The target was a DUF4198 domain-containing protein from Archaea.

Target sequence: MTKIYQGVVGLEIRLDTCQDLAGATSMKIMVQKPDGAEAEWMAAQYNSTMIYYVTVDGDLAESGNYILQSSVEWGNASRHLGESVMLKVYRPYE

Starting nanobody, numbered sequentially along the chain, as is the target: DVQLQESGGGLVQAGGSLRLSCAASGSISSFMEVGWWRQAPGKEREFVARIGLRGGTYLADSVKGRFTISIDSAENTLALQMNRLKPEDTAVYYCFAIDHRKYWGQGTQVTVSS

Structure prediction before any mutation:
């Protein structure tokens, strides 16, 4: 089991949208941070159904539970939200 | 800030070919995704092709088998090879790139005459 520690940069996060991403106009990861703050990460296509994001400074600044959810749009107002997943981020030495 | 500049558009007869290029002010290899969109008059912008730098290459169904997307790392350019062009391919073609933000080029006109 590999723990994720707060402040990690360059972590590749992949989410399976379970949808065909052909023609997607927007691919994002919606993020609820441990303190309840919300963010949107611009995602890239990994394969036919999966999206990914590579973390940068500030993205995982807080320890605790991050709730991640894919959001995909196709330009006809079609939108799909994936299943929520939890990413636990640890304080140093925990 | 990242700047993207398209080139290579023009007028071509149906059945012909064009090659579009997109130059980036930053390293193309540093993005998570690069690609091409197009917009025909009176229509919404539509996806053409993308490369996920940690994943693969994906093309819209309407252009599969006719278009090829590629990166030239030495020249720091993204290319779109367009073969067997049809009048319905007529559009302004936009280069795009994603790192944490989405960047768009100014666009280059492609006109395919019958």

None of these binders was made or assayed; all structures and binding effects are computed predictions.

## Mutant 1: position 102

The first substitution was p.Lys102Met, in the binder's CDR3. The lysine lay against target Met42 and hydrogen-bonded to the backbone of target Thr25. With methionine there, the modelled complex seemed about as tightly bound as before, and the starting design remained the baseline. Met102 kept the Met42 contact but lost the hydrogen bond, suggesting that neither this bond nor the positive charge contributed much.

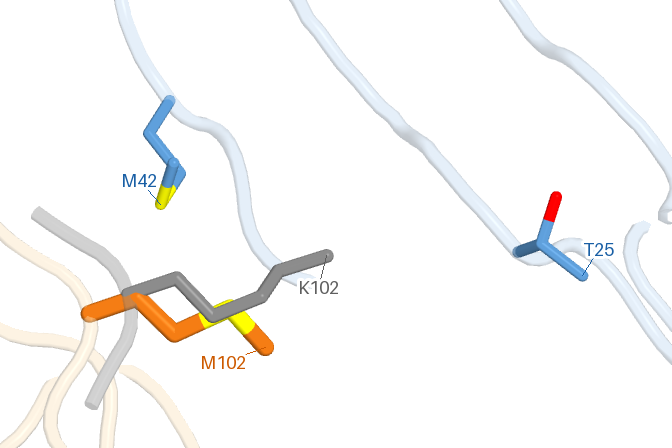
The p.Lys102Met substitution near Thr25 and Met42, with the old side chain gray, the new one orange and target residues blue. Throughout, dashed lines are the polar contacts of just the one model drawn; the description keeps to bonds found in a majority of the models.

## Mutant 2: positions 50 and 53

Next came p.Arg50Gly and p.Leu53Val, both in CDR2. Arg50 hydrogen-bonded to the target's Gln45 and the backbone of Leu21 and Ala24, and rested on Met27 and Gln45; Leu53 only grazed target Tyr52. The pair yielded a binder predicted to grip far less firmly than the baseline. It could not be placed reliably on the target. Losing arginine's long reach and hydrogen-bond donors was the likelier cause, though the substitutions were not separated here.

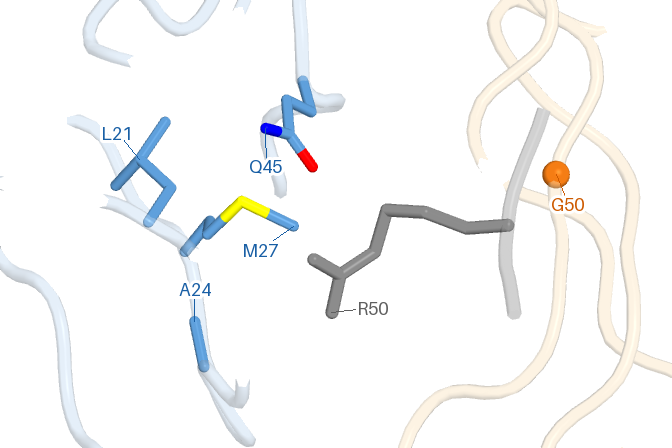
The p.Arg50Gly substitution with target Leu21, Ala24, Met27 and Gln45.

## Mutant 3: position 54

In CDR2, p.Arg54Thr replaced an arginine that formed a salt bridge with target Glu12 and met target Tyr52 through both packing and a backbone hydrogen bond. Predicted binding went down, and the baseline stood. The mutant's pose was uncertain, but threonine was probably too short to cover the surface that arginine had reached.

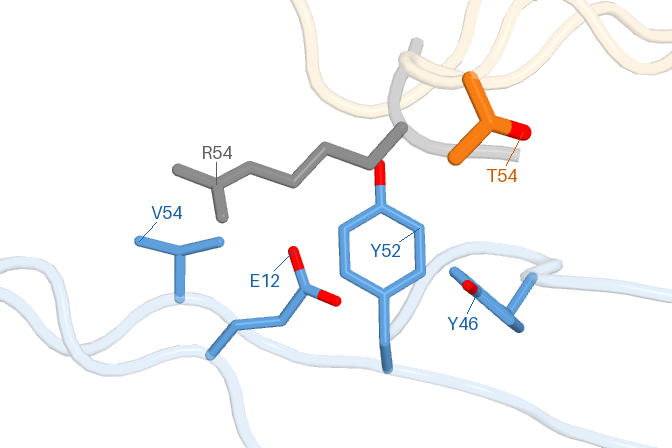
The p.Arg54Thr substitution with target Glu12, Tyr46, Tyr52 and Val54.

## Mutant 4: positions 55 and 100

This mutant combined p.Gly55Thr in CDR2 with p.His100Gly in CDR3. Gly55 brushed target Gln45 and Tyr46, while His100 sat against target Tyr53 and Val56. The modelled complex seemed more loosely bound, and neither change was kept. No dependable pose emerged. Removing the histidine ring may have uncovered a hydrophobic patch, or a branched threonine may have strained a loop that relied on glycine's flexibility.

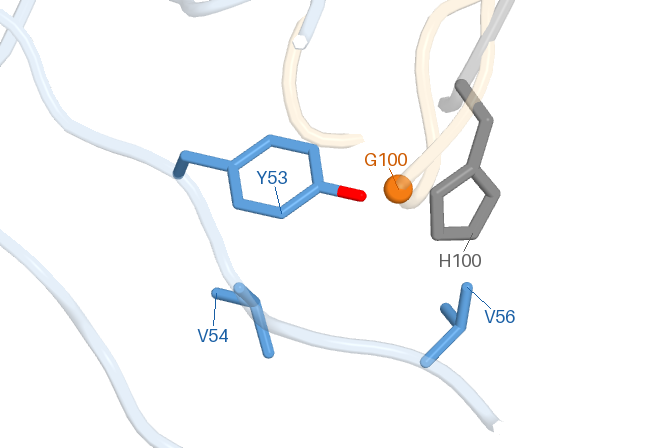
The p.His100Gly substitution with target Tyr53, Val54 and Val56.

## Mutant 5: positions 33 and 55

Here p.Glu33Asp in CDR1 accompanied p.Gly55Gln. Glu33 contacted target Ala44 and hydrogen-bonded to the backbone of target Gln45, close to the stretch that Gly55 skimmed. The resulting binder was predicted to hold the target much less firmly and was dropped. Its position on the target was unresolved. Aspartate might have fallen short of the backbone, and glutamine might have crowded the loop.

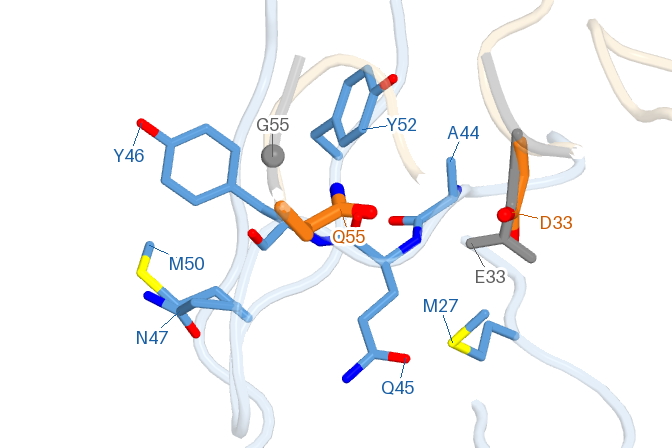
The p.Glu33Asp and p.Gly55Gln mutant laid onto the baseline pose, near target Ala44, Gln45 and Tyr46.

## Mutant 6: positions 50 and 55

The CDR2 substitutions p.Arg50Asn and p.Gly55Tyr shortened the arginine that spanned target Leu21, Ala24, Met27 and Gln45, and put a ring where glycine had lightly touched target Gln45 and Tyr46. Computed binding fell sharply, leaving the baseline unchanged. Again there was no trustworthy pose. Every replacement of Gly55 had fared poorly, but always alongside another substitution, so a need for glycine remained only a suspicion.

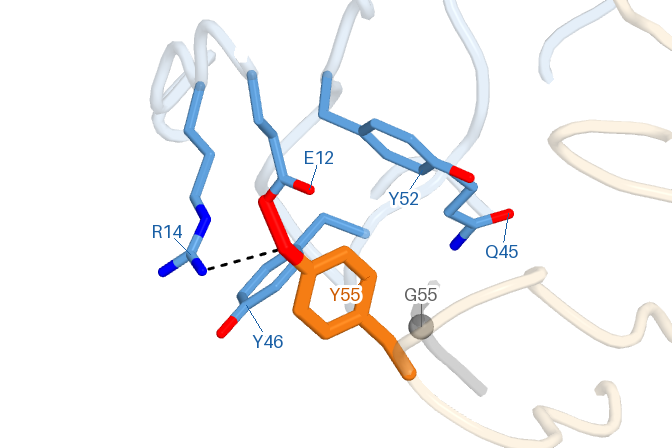
The p.Gly55Tyr substitution with target Gln45, Tyr46 and Tyr52.

## Mutant 7: position 52

The single substitution p.Gly52Asn added a side chain in CDR2, where glycine made only glancing contact with target Gln45 and Tyr52. The modelled complex seemed more tightly bound, and this became the baseline.

Asn52 hydrogen-bonded to the backbone of target Gln45 and Tyr46 and lay against target Tyr52. Its small amide apparently filled a gap while satisfying exposed backbone groups. The binder's neighbouring residues adjusted too: Leu53 gained packing and a backbone hydrogen bond with target Tyr52, while Arg54 came off that ring and approached the like-charged target Arg14.

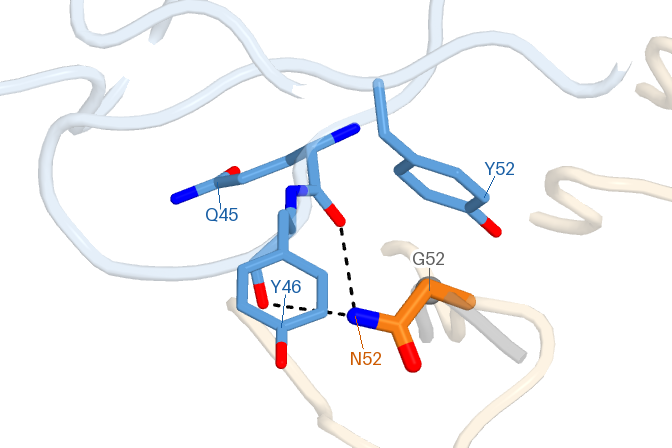
The p.Gly52Asn substitution with target Gln45, Tyr46 and Tyr52.

## Mutant 8: positions 58 and 102

This mutant paired p.Tyr58His in CDR2 with p.Lys102Gly. Tyr58 rested on target Gln45 and Asn47 and hydrogen-bonded to the backbone of Tyr46; Lys102 rested on target Met42. The binder's predicted grip was far weaker than the baseline's, and both changes were discarded. With no reliable pose to inspect, the plausible explanation was lost packing, from the smaller, more polar ring, the missing side chain at 102, or both.

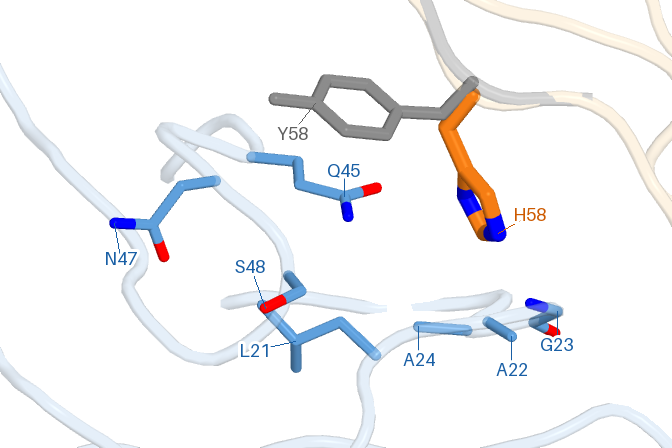
The p.Tyr58His substitution, laid onto the baseline pose, near target Gln45, Asn47 and Ser48.

## Mutant 9: positions 33, 58 and 102

The substitutions were p.Glu33Asp, p.Tyr58Phe and p.Lys102Glu. In this baseline Glu33 only skirted target Met27, Ala44 and Gln45; Tyr58 engaged target Gln45 through Asn47, and Lys102 met target Met42. Predicted binding decreased, so the baseline stayed. Asp33 settled against Ala44, Phe58 kept its packing without the hydrogen bond to Tyr46, and Glu102 scarcely reached Met42. These modest shifts did not single out a cause.

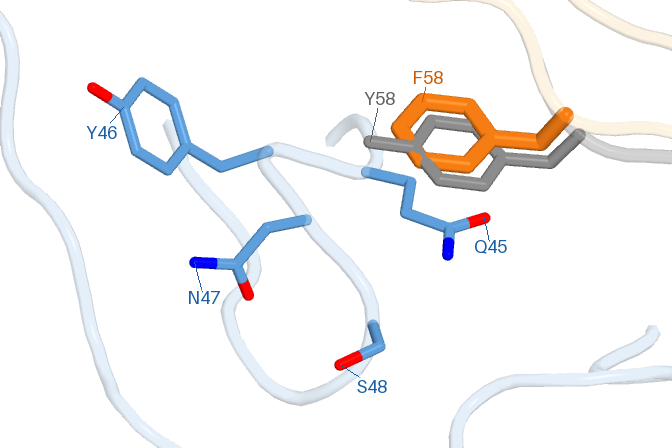
The p.Tyr58Phe substitution with target Gln45, Tyr46, Asn47 and Ser48.

## Mutant 10: positions 54 and 58

Here p.Arg54Phe was combined with p.Tyr58Phe. Arg54 paired with target Glu12 and leaned on Tyr46, but also lay near target Arg14. Tyr58 covered target Gln45 and Asn47 and hydrogen-bonded to the Tyr46 backbone. The complex was predicted to be more tightly bound, and both substitutions entered the baseline.

Phe54 lay against target Glu12, Tyr46 and Tyr52, while Phe58 preserved tyrosine's packing. Aromatic contact and relief from Arg14's repulsion may have outweighed the lost salt bridge and hydrogen bond. Considering the earlier threonine, position 54 seemed to need bulk more than charge.

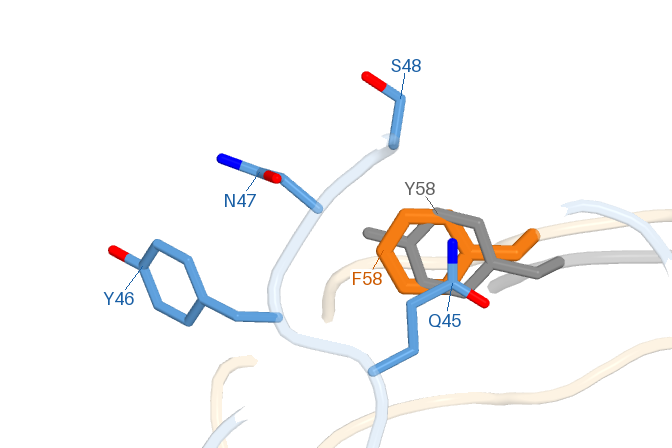
The p.Tyr58Phe substitution beside target Gln45, Tyr46 and Asn47.

## Mutant 11: position 50

Now p.Arg50Gly was tried alone. The arginine hydrogen-bonded to the backbone of target Ala24 and both bonded to and lay along target Gln45. The substitution gave a binder expected to grip less firmly, and arginine was retained. Gly50 made no lasting contact with the target. This isolated the value of Arg50, which probably came from bridging two separate target loops.

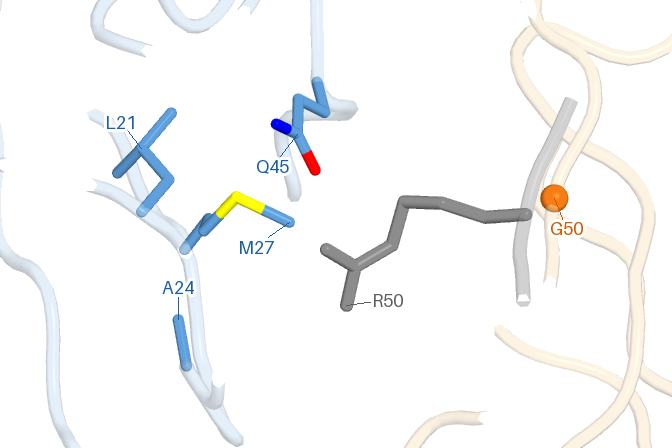
The p.Arg50Gly substitution on its own, with target Ala24, Met27 and Gln45.

## Mutant 12: positions 50 and 101

This mutant carried p.Arg50Asn and, in CDR3, p.Arg101Ile. Arg50 linked target Ala24 and Gln45, whereas Arg101 just brushed target Met42. Predicted binding dropped steeply, and the baseline held. Asn50 still hydrogen-bonded to Gln45 but no longer reached Ala24, and Ile101 remained marginal. A short amide seemed a poor stand-in for arginine, although the contacts did not explain why this pair fared worse than glycine alone; Arg101 may have mattered indirectly.

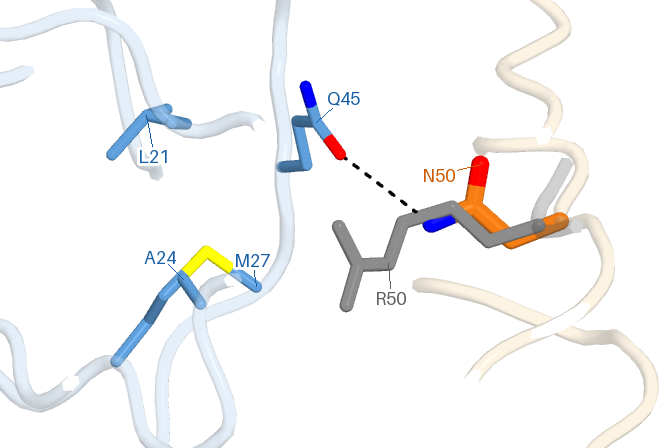
The p.Arg50Asn substitution with target Leu21, Ala24, Met27 and Gln45.

## Mutant 13: positions 56 and 102

Acidic residues were introduced by p.Gly56Asp in CDR2 and p.Lys102Glu. Gly56 had no persistent target contact, and Lys102 lay on target Met42. The modelled complex seemed tighter, and the pair was carried forward.

Asp56 grazed target Tyr46 and Glu102 kept the Met42 contact, so the contacts hardly explained the gain. Overall charge or loop conformation may have contributed. Since p.Tyr58Phe and p.Lys102Glu had now each appeared in an improved design, p.Glu33Asp became the main suspect in mutant 9.

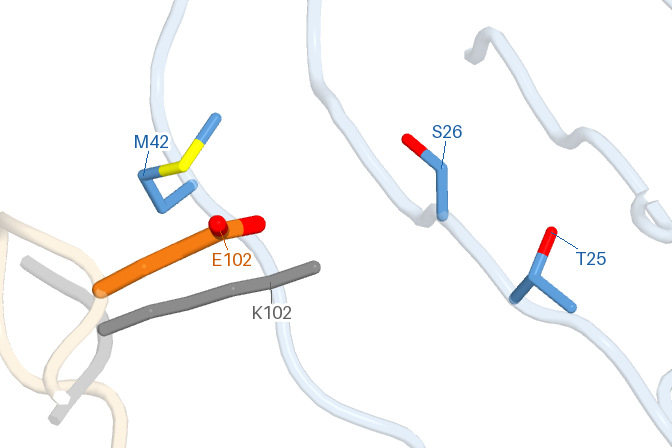
The p.Lys102Glu substitution with target Thr25, Ser26 and Met42.

## Mutant 14: positions 52, 58 and 98

This set comprised p.Asn52Arg, p.Phe58Leu and, in CDR3, p.Ile98Val. Asn52 bonded to the backbone of target Gln45 and Tyr46 and touched target Tyr52. Phe58 covered target Gln45 and Asn47, and Ile98 skimmed target Met42 and Ala43. The mutant was predicted to grip much less firmly and was set aside. No convincing pose was found. Arginine was probably too large for asparagine's niche, though the smaller side chains at 58 and 98 could also have cost packing.

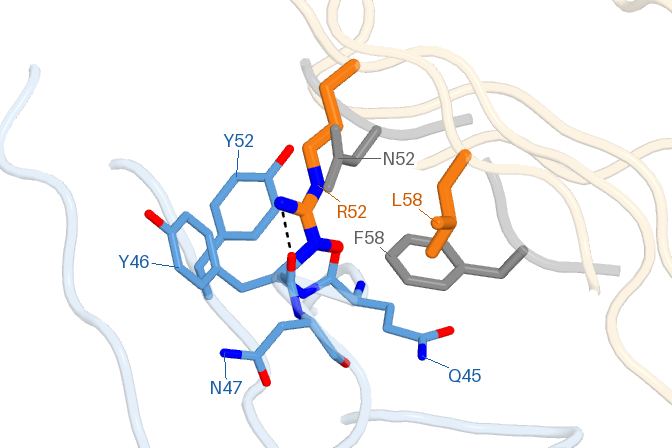
The p.Asn52Arg and p.Phe58Leu substitutions with target Gln45, Tyr46, Asn47 and Tyr52.

## Mutant 15: positions 29, 53 and 98

Each CDR received a substitution: p.Ser29Asp, p.Leu53Arg and p.Ile98Leu. Ser29 made no stable target contact, Leu53 met target Tyr52 through packing and a backbone hydrogen bond, and Ile98 lightly touched target Met42 and Ala43. Computed binding went up, and this mutant became the baseline.

Arg53 kept the Tyr52 interactions and formed a salt bridge with target Glu12, restoring a pairing lost at position 54. Leu98, branching farther from the backbone than isoleucine, settled across target Met42, Ala43 and Ala44. Either could have helped; Asp29 stayed clear of the target.

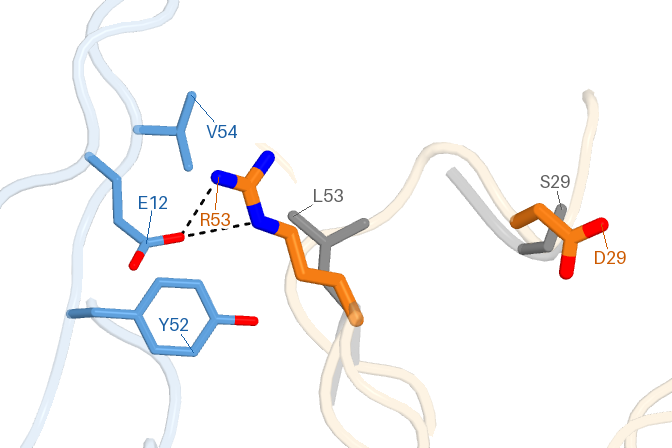
The p.Leu53Arg and p.Ser29Asp substitutions, with target Glu12, Tyr52 and Val54.

## Mutant 16: positions 53 and 98

The reversions p.Arg53Leu and p.Leu98Ile left Asp29 in place. Arg53 had engaged target Glu12 and Tyr52, and Leu98 the target's Met42 to Ala44 stretch. The modelled complex seemed looser, and the baseline was kept. Leu53 held on to Tyr52 but could not form the salt bridge, and Ile98 packed only against Met42. Arg53 and Leu98 therefore mattered as a pair, though their separate shares remained unknown.

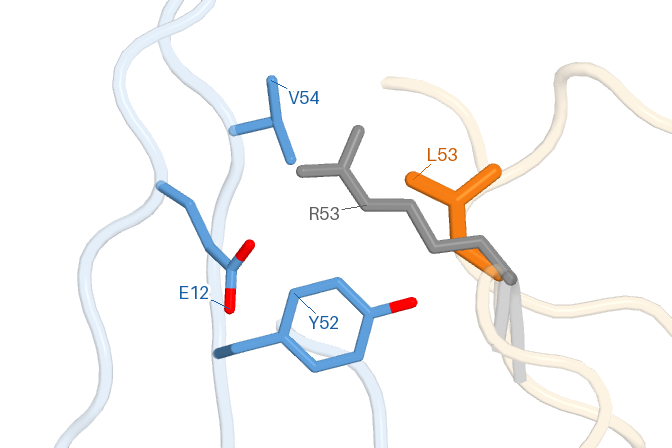
The p.Arg53Leu substitution with target Glu12, Tyr52 and Val54.

## Mutant 17: positions 98, 99 and 102

CDR3 took p.Leu98His, p.Asp99Glu and p.Glu102Leu together. Leu98 lay across target Met42, Ala43 and Ala44, Asp99 grazed Met42, and Glu102 rested on it. The predicted grip was far weaker, and none was adopted.

His98 kept the packing and added hydrogen bonds to the Met42 and Ala43 backbone, Glu99 drifted out of contact, and Leu102 stayed on Met42. The contacts thus did not account for the loss. Burying a polar ring on a largely nonpolar surface, or losing the charge at 102, might have been costly.

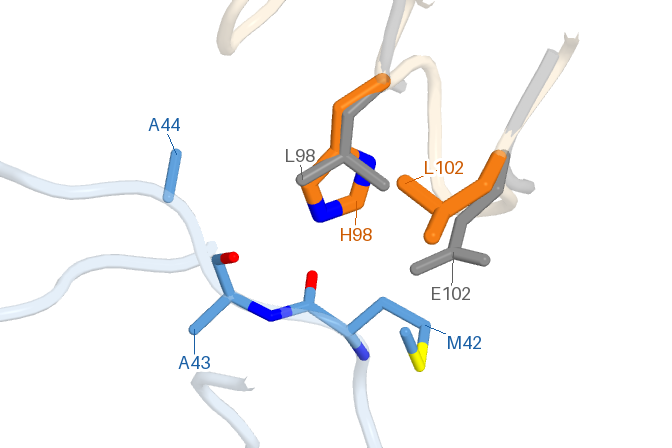
The p.Leu98His and p.Glu102Leu substitutions with target Met42, Ala43 and Ala44.

## Mutant 18: positions 33 and 56

The substitutions p.Glu33Asn and p.Asp56Asn exchanged acids for neutral amides. Glu33 hydrogen-bonded to the backbone of target Gln45, and Asp56 lightly contacted target Tyr46. Predicted binding fell heavily, and the baseline remained.

Asn33 kept the hydrogen bond and touched target Ala44, while Asn56 bonded to the Tyr46 backbone. However, the binder's Asn52 lost its packing on target Tyr52, and Arg53 lost its backbone bond to that residue. A shifted CDR2, or the removal of negative charge, may have outweighed the local gains.

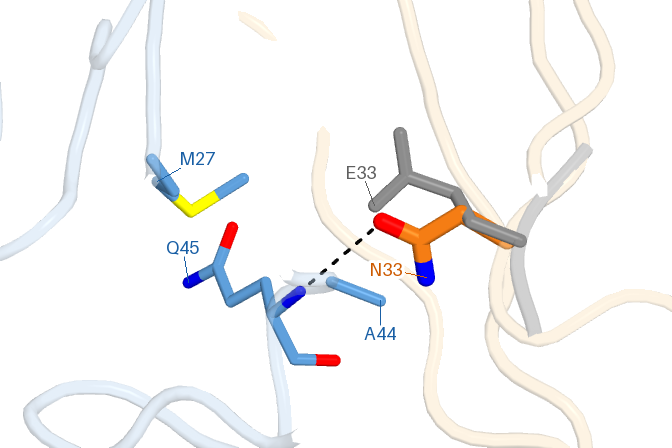
The p.Glu33Asn substitution with target Met27, Ala44 and Gln45.

## The overall best design

Mutant 15 was the best design, with a confidently modelled interface and far stronger predicted binding than the starting nanobody. It carried p.Ser29Asp, p.Gly52Asn, p.Leu53Arg, p.Arg54Phe, p.Gly56Asp, p.Tyr58Phe, p.Ile98Leu and p.Lys102Glu.

Final sequence: DVQLQESGGGLVQAGGSLRLSCAASGSIDSFMEVGWWRQAPGKEREFVARINRFGDTFLADSVKGRFTISIDSAENTLALQMNRLKPEDTAVYYCFALDHREYWGQGTQVTVSS

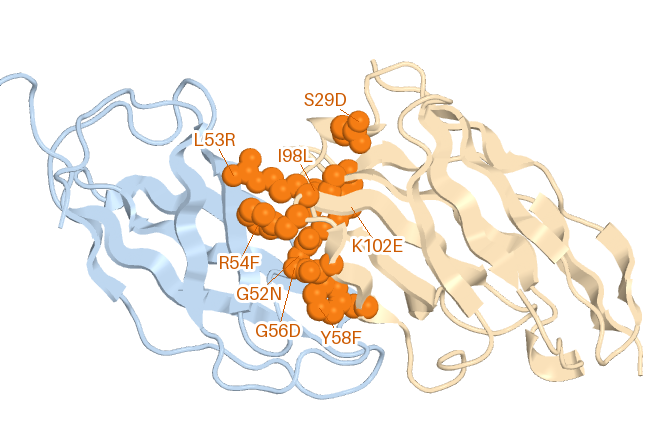
The final complex, with the target pale blue, the binder pale orange and side chains that differ from the start as orange spheres.

## What the target wants

The predictions favored a CDR2 fitted closely around the target's Gln45 to Asn47 loop and Tyr52. The firmest evidence, from single substitutions, was for a long arginine at binder position 50, bridging target Ala24 and Gln45, and a compact asparagine at 52, bonding to the loop's backbone. Combined substitutions also favored arginine at 53 to pair with target Glu12, phenylalanine at 54 against target Tyr46 and Tyr52, and phenylalanine at 58 over target Gln45 and Asn47.

Elsewhere, the models preferred leucine at 98 on target Met42 to Ala44, glutamate at 33 by the target Gln45 backbone, and His100 against target Tyr53 and Val56. Position 102 accepted lysine, methionine or glutamate against target Met42. The binder's Met32, on target Tyr52 to Val54, and framework Trp37, on target Thr25, also formed part of the interface but were never varied.

The predictions argued against short side chains at 50 and 54. Less certainly, they disfavored bulk at 52, a smaller residue at 33 or 58, replacing Gly55, and removing the binder's acidic groups. Extra hydrogen bonds were not enough in themselves: mutants that gained them could still be predicted to bind far more weakly.